# Designing an antibody against a Caldilineaceae monooxygenase

How does an antibody grip a surface that mixes greasy side chains with charges, amides and exposed backbone? Covering nonpolar atoms pays, but every polar group that loses its water needs a new partner. Our site, on an antibiotic biosynthesis monooxygenase from Caldilineaceae, poses this problem across helices and their neighbouring loops.

Target: MYASIRKGAVNSESNIAEVVRAIETGAFPILRGIAGFESAYIVRGDNDTFVAISIFADRAAAEASNQLILDWLRQNLGPMLAGPPEVMVGQVMLQA

Starting antibody Fv: VH: EVQLVQSGAEVKKPGESLKISCKASGYNSDLKLVGWVRQMPGKGLEWMGIINVPFSHARYSPSFQGQVTISADKSISTAYLQWSSLKASDTAMYYCARLDDSIDSFAYWGQGTLVTVSS VL: DIQMTQSPSSLSASVGDRVTITCQASQDEDDLYNWYQQKPGKAPKLLIYDADKLQTGVPSRFSGSGSGTDFTLTISSLQPEDIATYYCQQVDFTGRATFGQGTKVEIK

Structure prediction before any mutation:
Amino acid sequence: MYASIRKGAVNSESNIAEVVRAIETGAFPILRGIAGFESAYIVRGDNDTFVAISIFADRAAAEASNQLILDWLRQNLGPMLAGPPEVMVGQVMLQA
Amino acid sequence: EVQLVQSGAEVKKPGESLKISCKASGYNSDLKLVGWVRQMPGKGLEWMGIINVPFSHARYSPSFQGQVTISADKSISTAYLQWSSLKASDTAMYYCARLDDSIDSFAYWGQGTLVTVSS
Amino acid sequence: DIQMTQSPSSLSASVGDRVTITCQASQDEDDLYNWYQQKPGKAPKLLIYDADKLQTGVPSRFSGSGSGTDFTLTISSLQPEDIATYYCQQVDFTGRATFGQGTKVEIK
């Protein structure tokens, strides 16, 4: 399994709860449409930061999701965010 | 395709308020990201700001922050540009532009609204 | 704020000539770079998006190239209907944009 991990921040004029709802209704369907998609999580951090974690069967699926989600974010949430999210792809080594 | 139709030309005096509109119509006419562009007579294009219509959240270029208000009414697919007190230097053509999601670029443009401010 | 420096400010060429317009961004960001054509009294028309991609309905004599901070619009064989002012544009992730100052193209 491979994870795509995206760390972003909501800008000071925007509401993180609205951003999370938009991700659920708009971005999660995109992820579910990728072959090999397994699960996704949105984690709220400190100071209006968030981490989006998406789990895929293989690295190619995880990497393919990055551009699709980046495009969706630019098109739908860009002005609400502090900037583009930082992105990492890695192998899932342990699961509990 | 979406078409953007802007409100008609305006002739105003300094100190008056003004709100101009940009209405989307046609197939797939939902507004998402709409930008506003100023073009002063004989000058180039200047990006004024953008609005995320579903969230009514606007961001402004630095030189326009506090000078205008960008707003929208998503129920009628309309974006607005508004001044509380016009100056003669606001005389310009104003365009709205809408993002094309398939290419992530502003491909749809209104016809422009000429605003003339003179005493 | 990023600045876009466009060159030349004007040019005059013959029908059939190859025309090249350049644009330089003040910073190398992972942004979108577009080219627009504007004829007098008309709204801008998108020609090239994302540096080198041709917009639907735009003649193939128009092409774009570049990366980093340096971008070029090329008209391979200038036509009479190409008399216009051309603008480059940078768009960042948050939807903020900047135009170059424009290049006026005329026919000799």

All structures and binding effects here are computed, not measured. H: and L: mark the antibody's heavy and light chains, and residues without a prefix belong to the target. Numbering is sequential along each chain, with no antibody scheme applied.

## L:D30->F

Q: L:D30, in CDR-L1, has no steady contact with the target. Would L:D30->F bind better or worse than the starting design?

A: Better, by prediction, so we keep it. The ring rests on L70 and P84, and its backbone hydrogen-bonds to R74. Although L:F93 gives up some contacts, covering a nonpolar patch probably outweighs that loss.

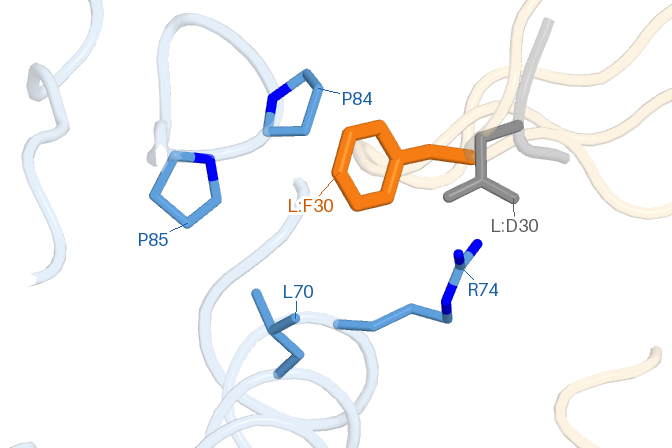
L:D30->F beside L70, R74, P84 and P85, with the old side chain gray, the new one orange and target residues blue. Here and below, any dashes link polar atoms that lie close in one sampled model; only those that persist from model to model count as bonds in the text.

## H:N52->L

Q: H:N52, in CDR-H2, hydrogen-bonds to the backbone of N76 and touches P79. What does H:N52->L do to binding?

A: It greatly strengthens predicted binding and is carried forward. Leucine nestles against N76, L77, P79 and M80, while H:K32 gains a hydrogen bond to N76. This largely greasy spot seems to suit a hydrocarbon better than an amide.

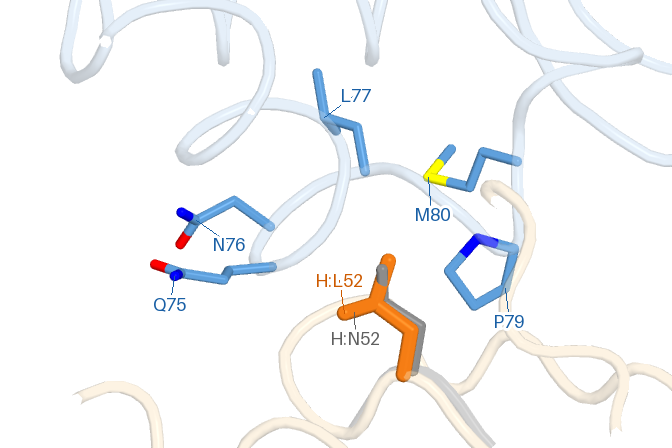
H:N52->L beside N76, L77, P79 and M80.

## H:K32->T

Q: H:K32, in CDR-H1, lies against N76 and hydrogen-bonds to it. What's H:K32->T likely to do to binding?

A: Likely diminish it sharply, so lysine stays. Threonine makes no steady contact, presumably because it is too short. H:L33 also loses Q75 and P79, and H:D101 stops packing against Q75.

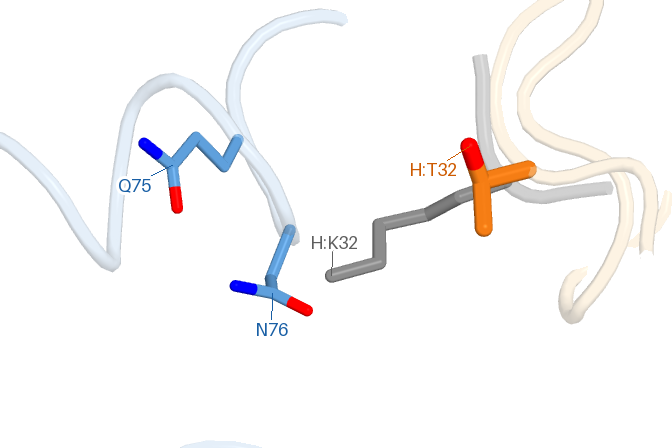
H:K32->T beside Q75 and N76.

## H:R59->N

Q: H:R59, in CDR-H2, leans on P79. Would H:R59->N bind better or worse than the best design so far?

A: Far worse in the prediction, and arginine stays. Asparagine still touches P79 and even bonds to its backbone, while H:H57 loses a hydrogen bond to S14. That exchange does little to explain so large a drop.

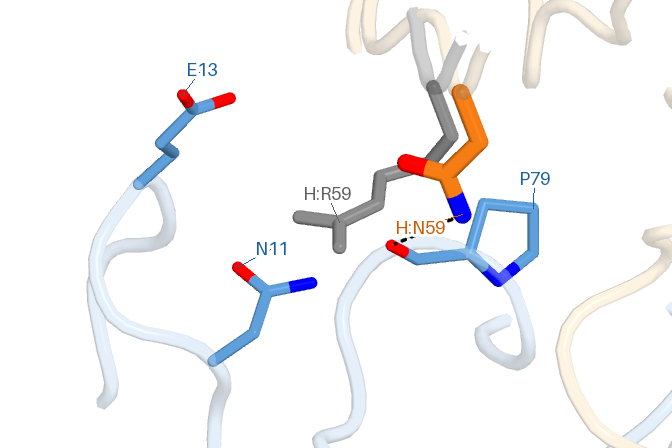
H:R59->N beside N11, E13 and P79.

## H:D104->F + L:F93->L

Q: H:D104, in CDR-H3, touches R74, hydrogen-bonds to Q75 and sits near the like-charged D71. L:F93, in CDR-L3, covers L70, L73, R74, P84 and P85. What does H:D104->F + L:F93->L do to binding?

A: It severely weakens predicted binding, and both edits are dropped. No reliable bound arrangement emerges. A ring among polar groups could be responsible, as could a smaller cover on the nonpolar patch, but we cannot separate them.

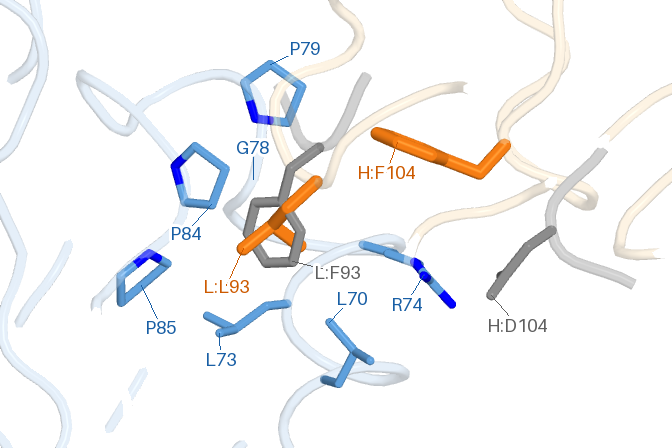
H:D104->F + L:F93->L with L70, L73, R74, P84 and P85.

## H:H57->K + L:D28->G

Q: H:H57, in CDR-H2, touches E13 and M80 and hydrogen-bonds to S14 and the P79 backbone. L:D28, in CDR-L1, has no steady partner. What's H:H57->K + L:D28->G likely to do to binding?

A: Likely enhance it, so both go forward. Lysine bonds to the E13 backbone and lies along S14, P79 and M80, while glycine makes no steady contact. H:D104 gains a salt bridge with R74, and L:F93 regains L81. A positive charge near acidic E13 may help, as may a more flexible light-chain loop, but neither edit is tested alone.

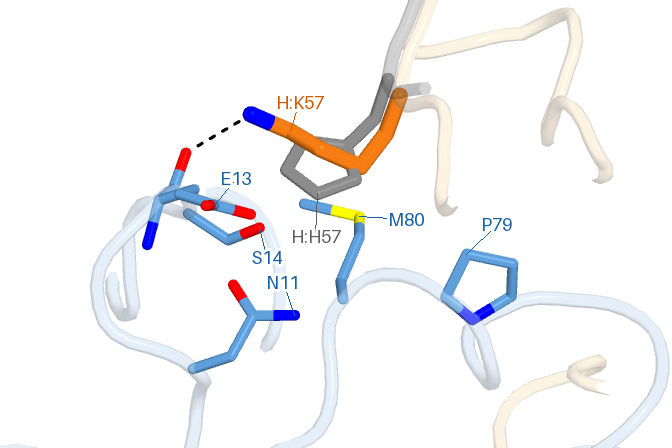
H:H57->K beside E13, S14, P79 and M80.

## H:I50->K

Q: H:I50, in CDR-H2, only grazes P79. Would H:I50->K bind better or worse than the best design so far?

A: Far worse, by prediction, so isoleucine remains. The complex no longer settles into a credible pose. Perhaps lysine buries an unpaired charge or disturbs the antibody's own packing.

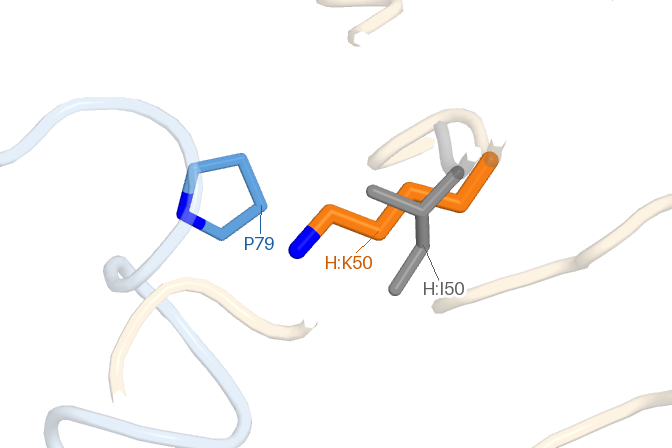
H:I50->K beside P79.

## H:L52->N

Q: H:L52 contacts N76, L77, P79 and M80. What does H:L52->N do to binding?

A: It weakens predicted binding, and leucine stays. Asparagine recovers its bond to the N76 backbone but packs only against P79. In both directions, broad nonpolar contact appears to be worth more here than that bond.

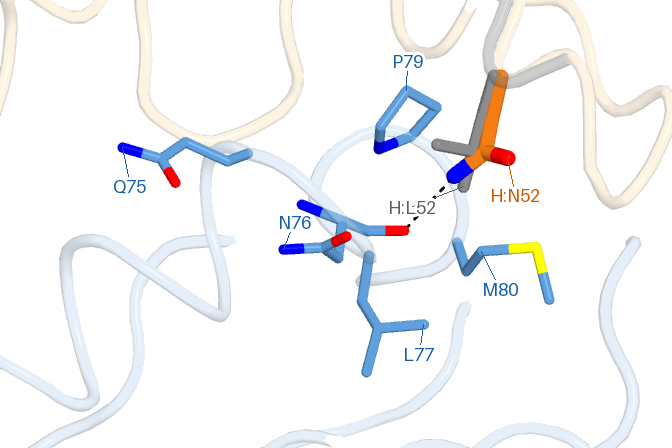
H:L52->N beside N76, L77, P79 and M80.

## H:L33->F

Q: H:L33, in CDR-H1, sits against Q75 and P79. What's H:L33->F likely to do to binding?

A: Likely diminish it greatly, so we discard it. The ring reaches the same residues, but H:L52 loses M80, and H:L99 and H:D101 lose their packing on Q75. The added bulk probably props its neighbours away.

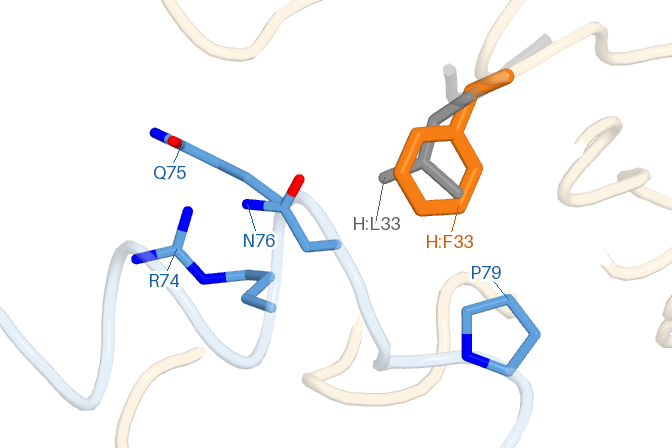
H:L33->F beside Q75 and P79.

## H:D104->N + L:F30->M

Q: H:D104 now pairs with R74 and bonds to Q75, still close to D71. L:F30 covers L70 and P84, with a backbone bond to R74. Would H:D104->N + L:F30->M bind better or worse than the best design so far?

A: Better, as modelled, and both are adopted. Asparagine gives up the salt bridge but touches R74 and hydrogen-bonds to both D71 and Q75. Methionine keeps the ring's contacts and adds V87. Relieved repulsion and a more flexible reach are both plausible contributors.

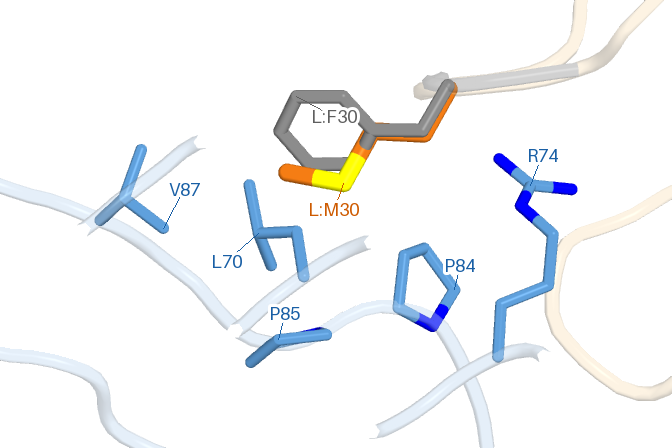
L:F30->M beside L70, R74, P84 and V87.

## H:F55->T + H:K57->H

Q: In CDR-H2, H:F55 rests on E18, L77 and M80, while H:K57 touches M80 and bonds to the E13 backbone. What does H:F55->T + H:K57->H do to binding?

A: Nothing notable: predicted binding holds steady, and neither edit is kept. Threonine just brushes E18 and M80, histidine touches S14 and M80, and H:L52 loses L77. The thinner contact would not lead us to expect a tie. This edge may be forgiving, or the edits may offset each other.

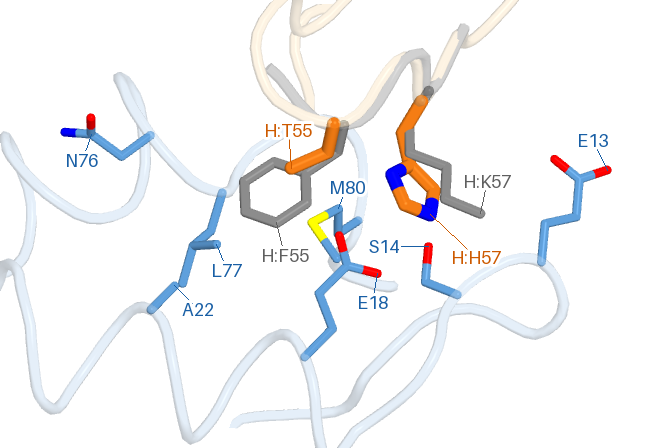
H:F55->T + H:K57->H beside E13, S14, E18, L77 and M80.

## L:F93->I

Q: L:F93 spans L70, L73, R74, L81, P84 and P85. What's L:F93->I likely to do to binding?

A: Likely diminish it steeply, so phenylalanine stays. Isoleucine misses L81 and P85. It is greasy enough, but apparently lacks the breadth to bridge helix and loop, which may also apply to the earlier leucine here.

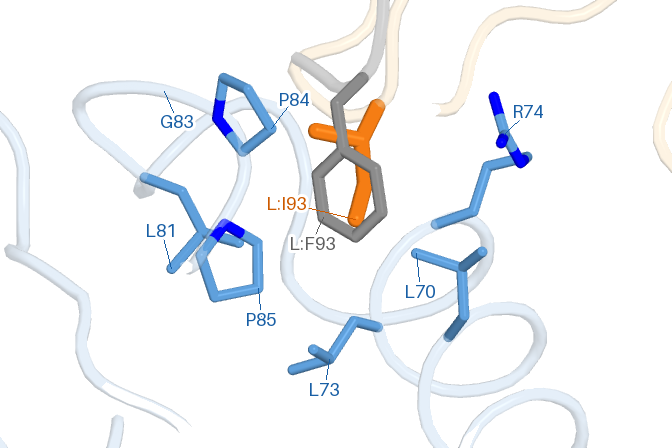
L:F93->I beside L70, L73, R74, L81, P84 and P85.

## L:M30->W + L:T94->Q

Q: L:M30 touches L70, P84 and V87 and bonds through its backbone to R74. L:T94, in CDR-L3, touches G83. Would L:M30->W + L:T94->Q bind better or worse than the best design so far?

A: Worse in the prediction, and both are set aside. Tryptophan loses V87 but keeps the rest. Glutamine touches G78 and G83 and bonds to the backbone of L81 and A82. Either larger residue might fit awkwardly, though the contacts do not settle the cause.

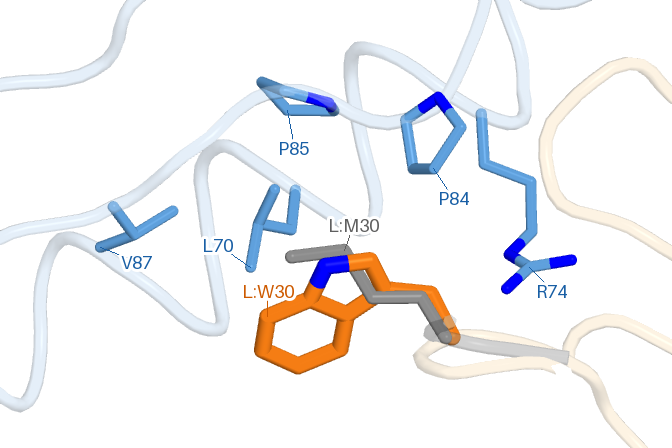
L:M30->W beside L70, R74, P84 and V87.

## L:T94->Y

Q: L:T94 contacts only G83. What does L:T94->Y do to binding?

A: It markedly weakens predicted binding, so threonine remains. Tyrosine lies against A82 and G83 and bonds to the A82 backbone, while L:M30 loses V87. As with glutamine, new backbone bonds come with a poorer design, suggesting that a long side chain here shifts the surrounding fit.

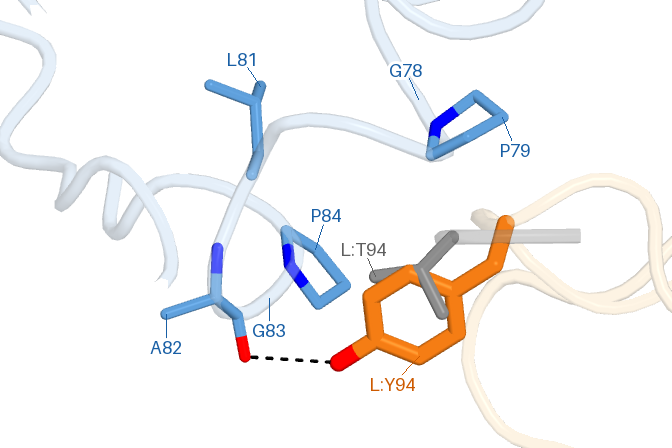
L:T94->Y beside A82, G83 and P84.

## H:L99->F

Q: H:L99, in CDR-H3, rests against Q75. What's H:L99->F likely to do to binding?

A: Likely nothing, and leucine is retained. The ring also meets Q75. H:K32 gains contact with Q75, while H:N104 loses R74 and L:M30 loses V87, so the changes may roughly cancel.

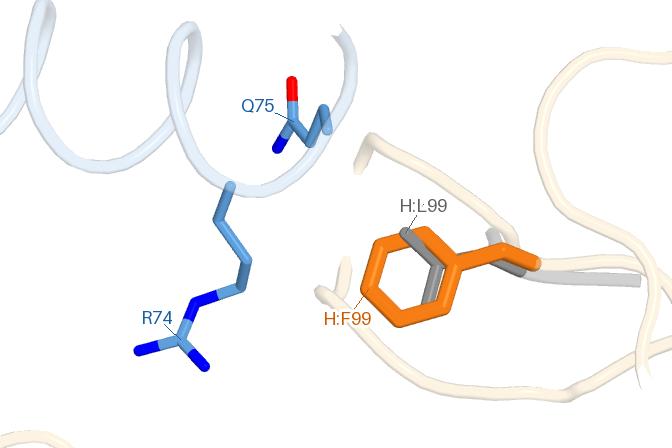
H:L99->F beside R74 and Q75.

## What this target wants

The best design overall carries H:N52->L + H:H57->K + H:D104->N + L:D28->G + L:D30->M. It is predicted to bind far better than the start, with a confidently modelled interface.

Final design: VH: EVQLVQSGAEVKKPGESLKISCKASGYNSDLKLVGWVRQMPGKGLEWMGIILVPFSKARYSPSFQGQVTISADKSISTAYLQWSSLKASDTAMYYCARLDDSINSFAYWGQGTLVTVSS VL: DIQMTQSPSSLSASVGDRVTITCQASQGEMDLYNWYQQKPGKAPKLLIYDADKLQTGVPSRFSGSGSGTDFTLTISSLQPEDIATYYCQQVDFTGRATFGQGTKVEIK

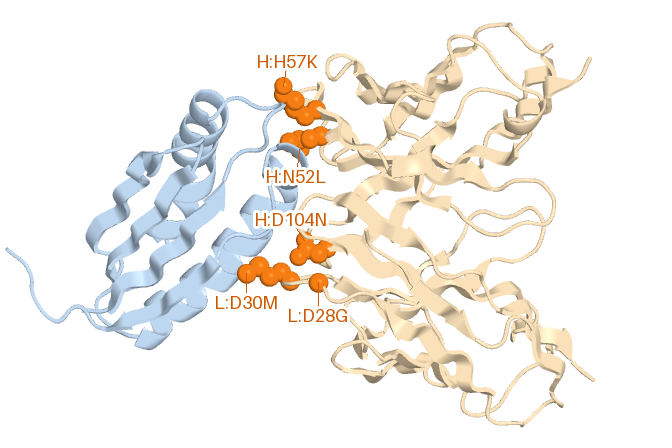
The final complex, with the target pale blue, the antibody pale orange and side chains that differ from the start as orange spheres.

The predictions favor covering two nonpolar patches. Around L77, P79 and M80, they favor leucine at H:52. Around L70, L73 and P84, they favor a broad ring at L:93 and a nonpolar residue at L:30, either phenylalanine or methionine.

The helix's polar groups call for partners that reach them: lysine at H:32 for N76, and the H:D101 backbone for Q75. Asparagine at H:104 suits both D71 and Q75, although its support, like that for H:K57 and L:G28, comes only from paired edits. Arginine is preferred to asparagine at H:59, while H:99, and H:55 together with H:57, show some tolerance.

The predictions argue against extra bulk at H:33 or L:94, lysine at H:50, and shrinking H:32 or L:93. They also discourage chasing backbone hydrogen bonds for their own sake, since designs that gain one at H:52, H:59 or L:94 all fare worse.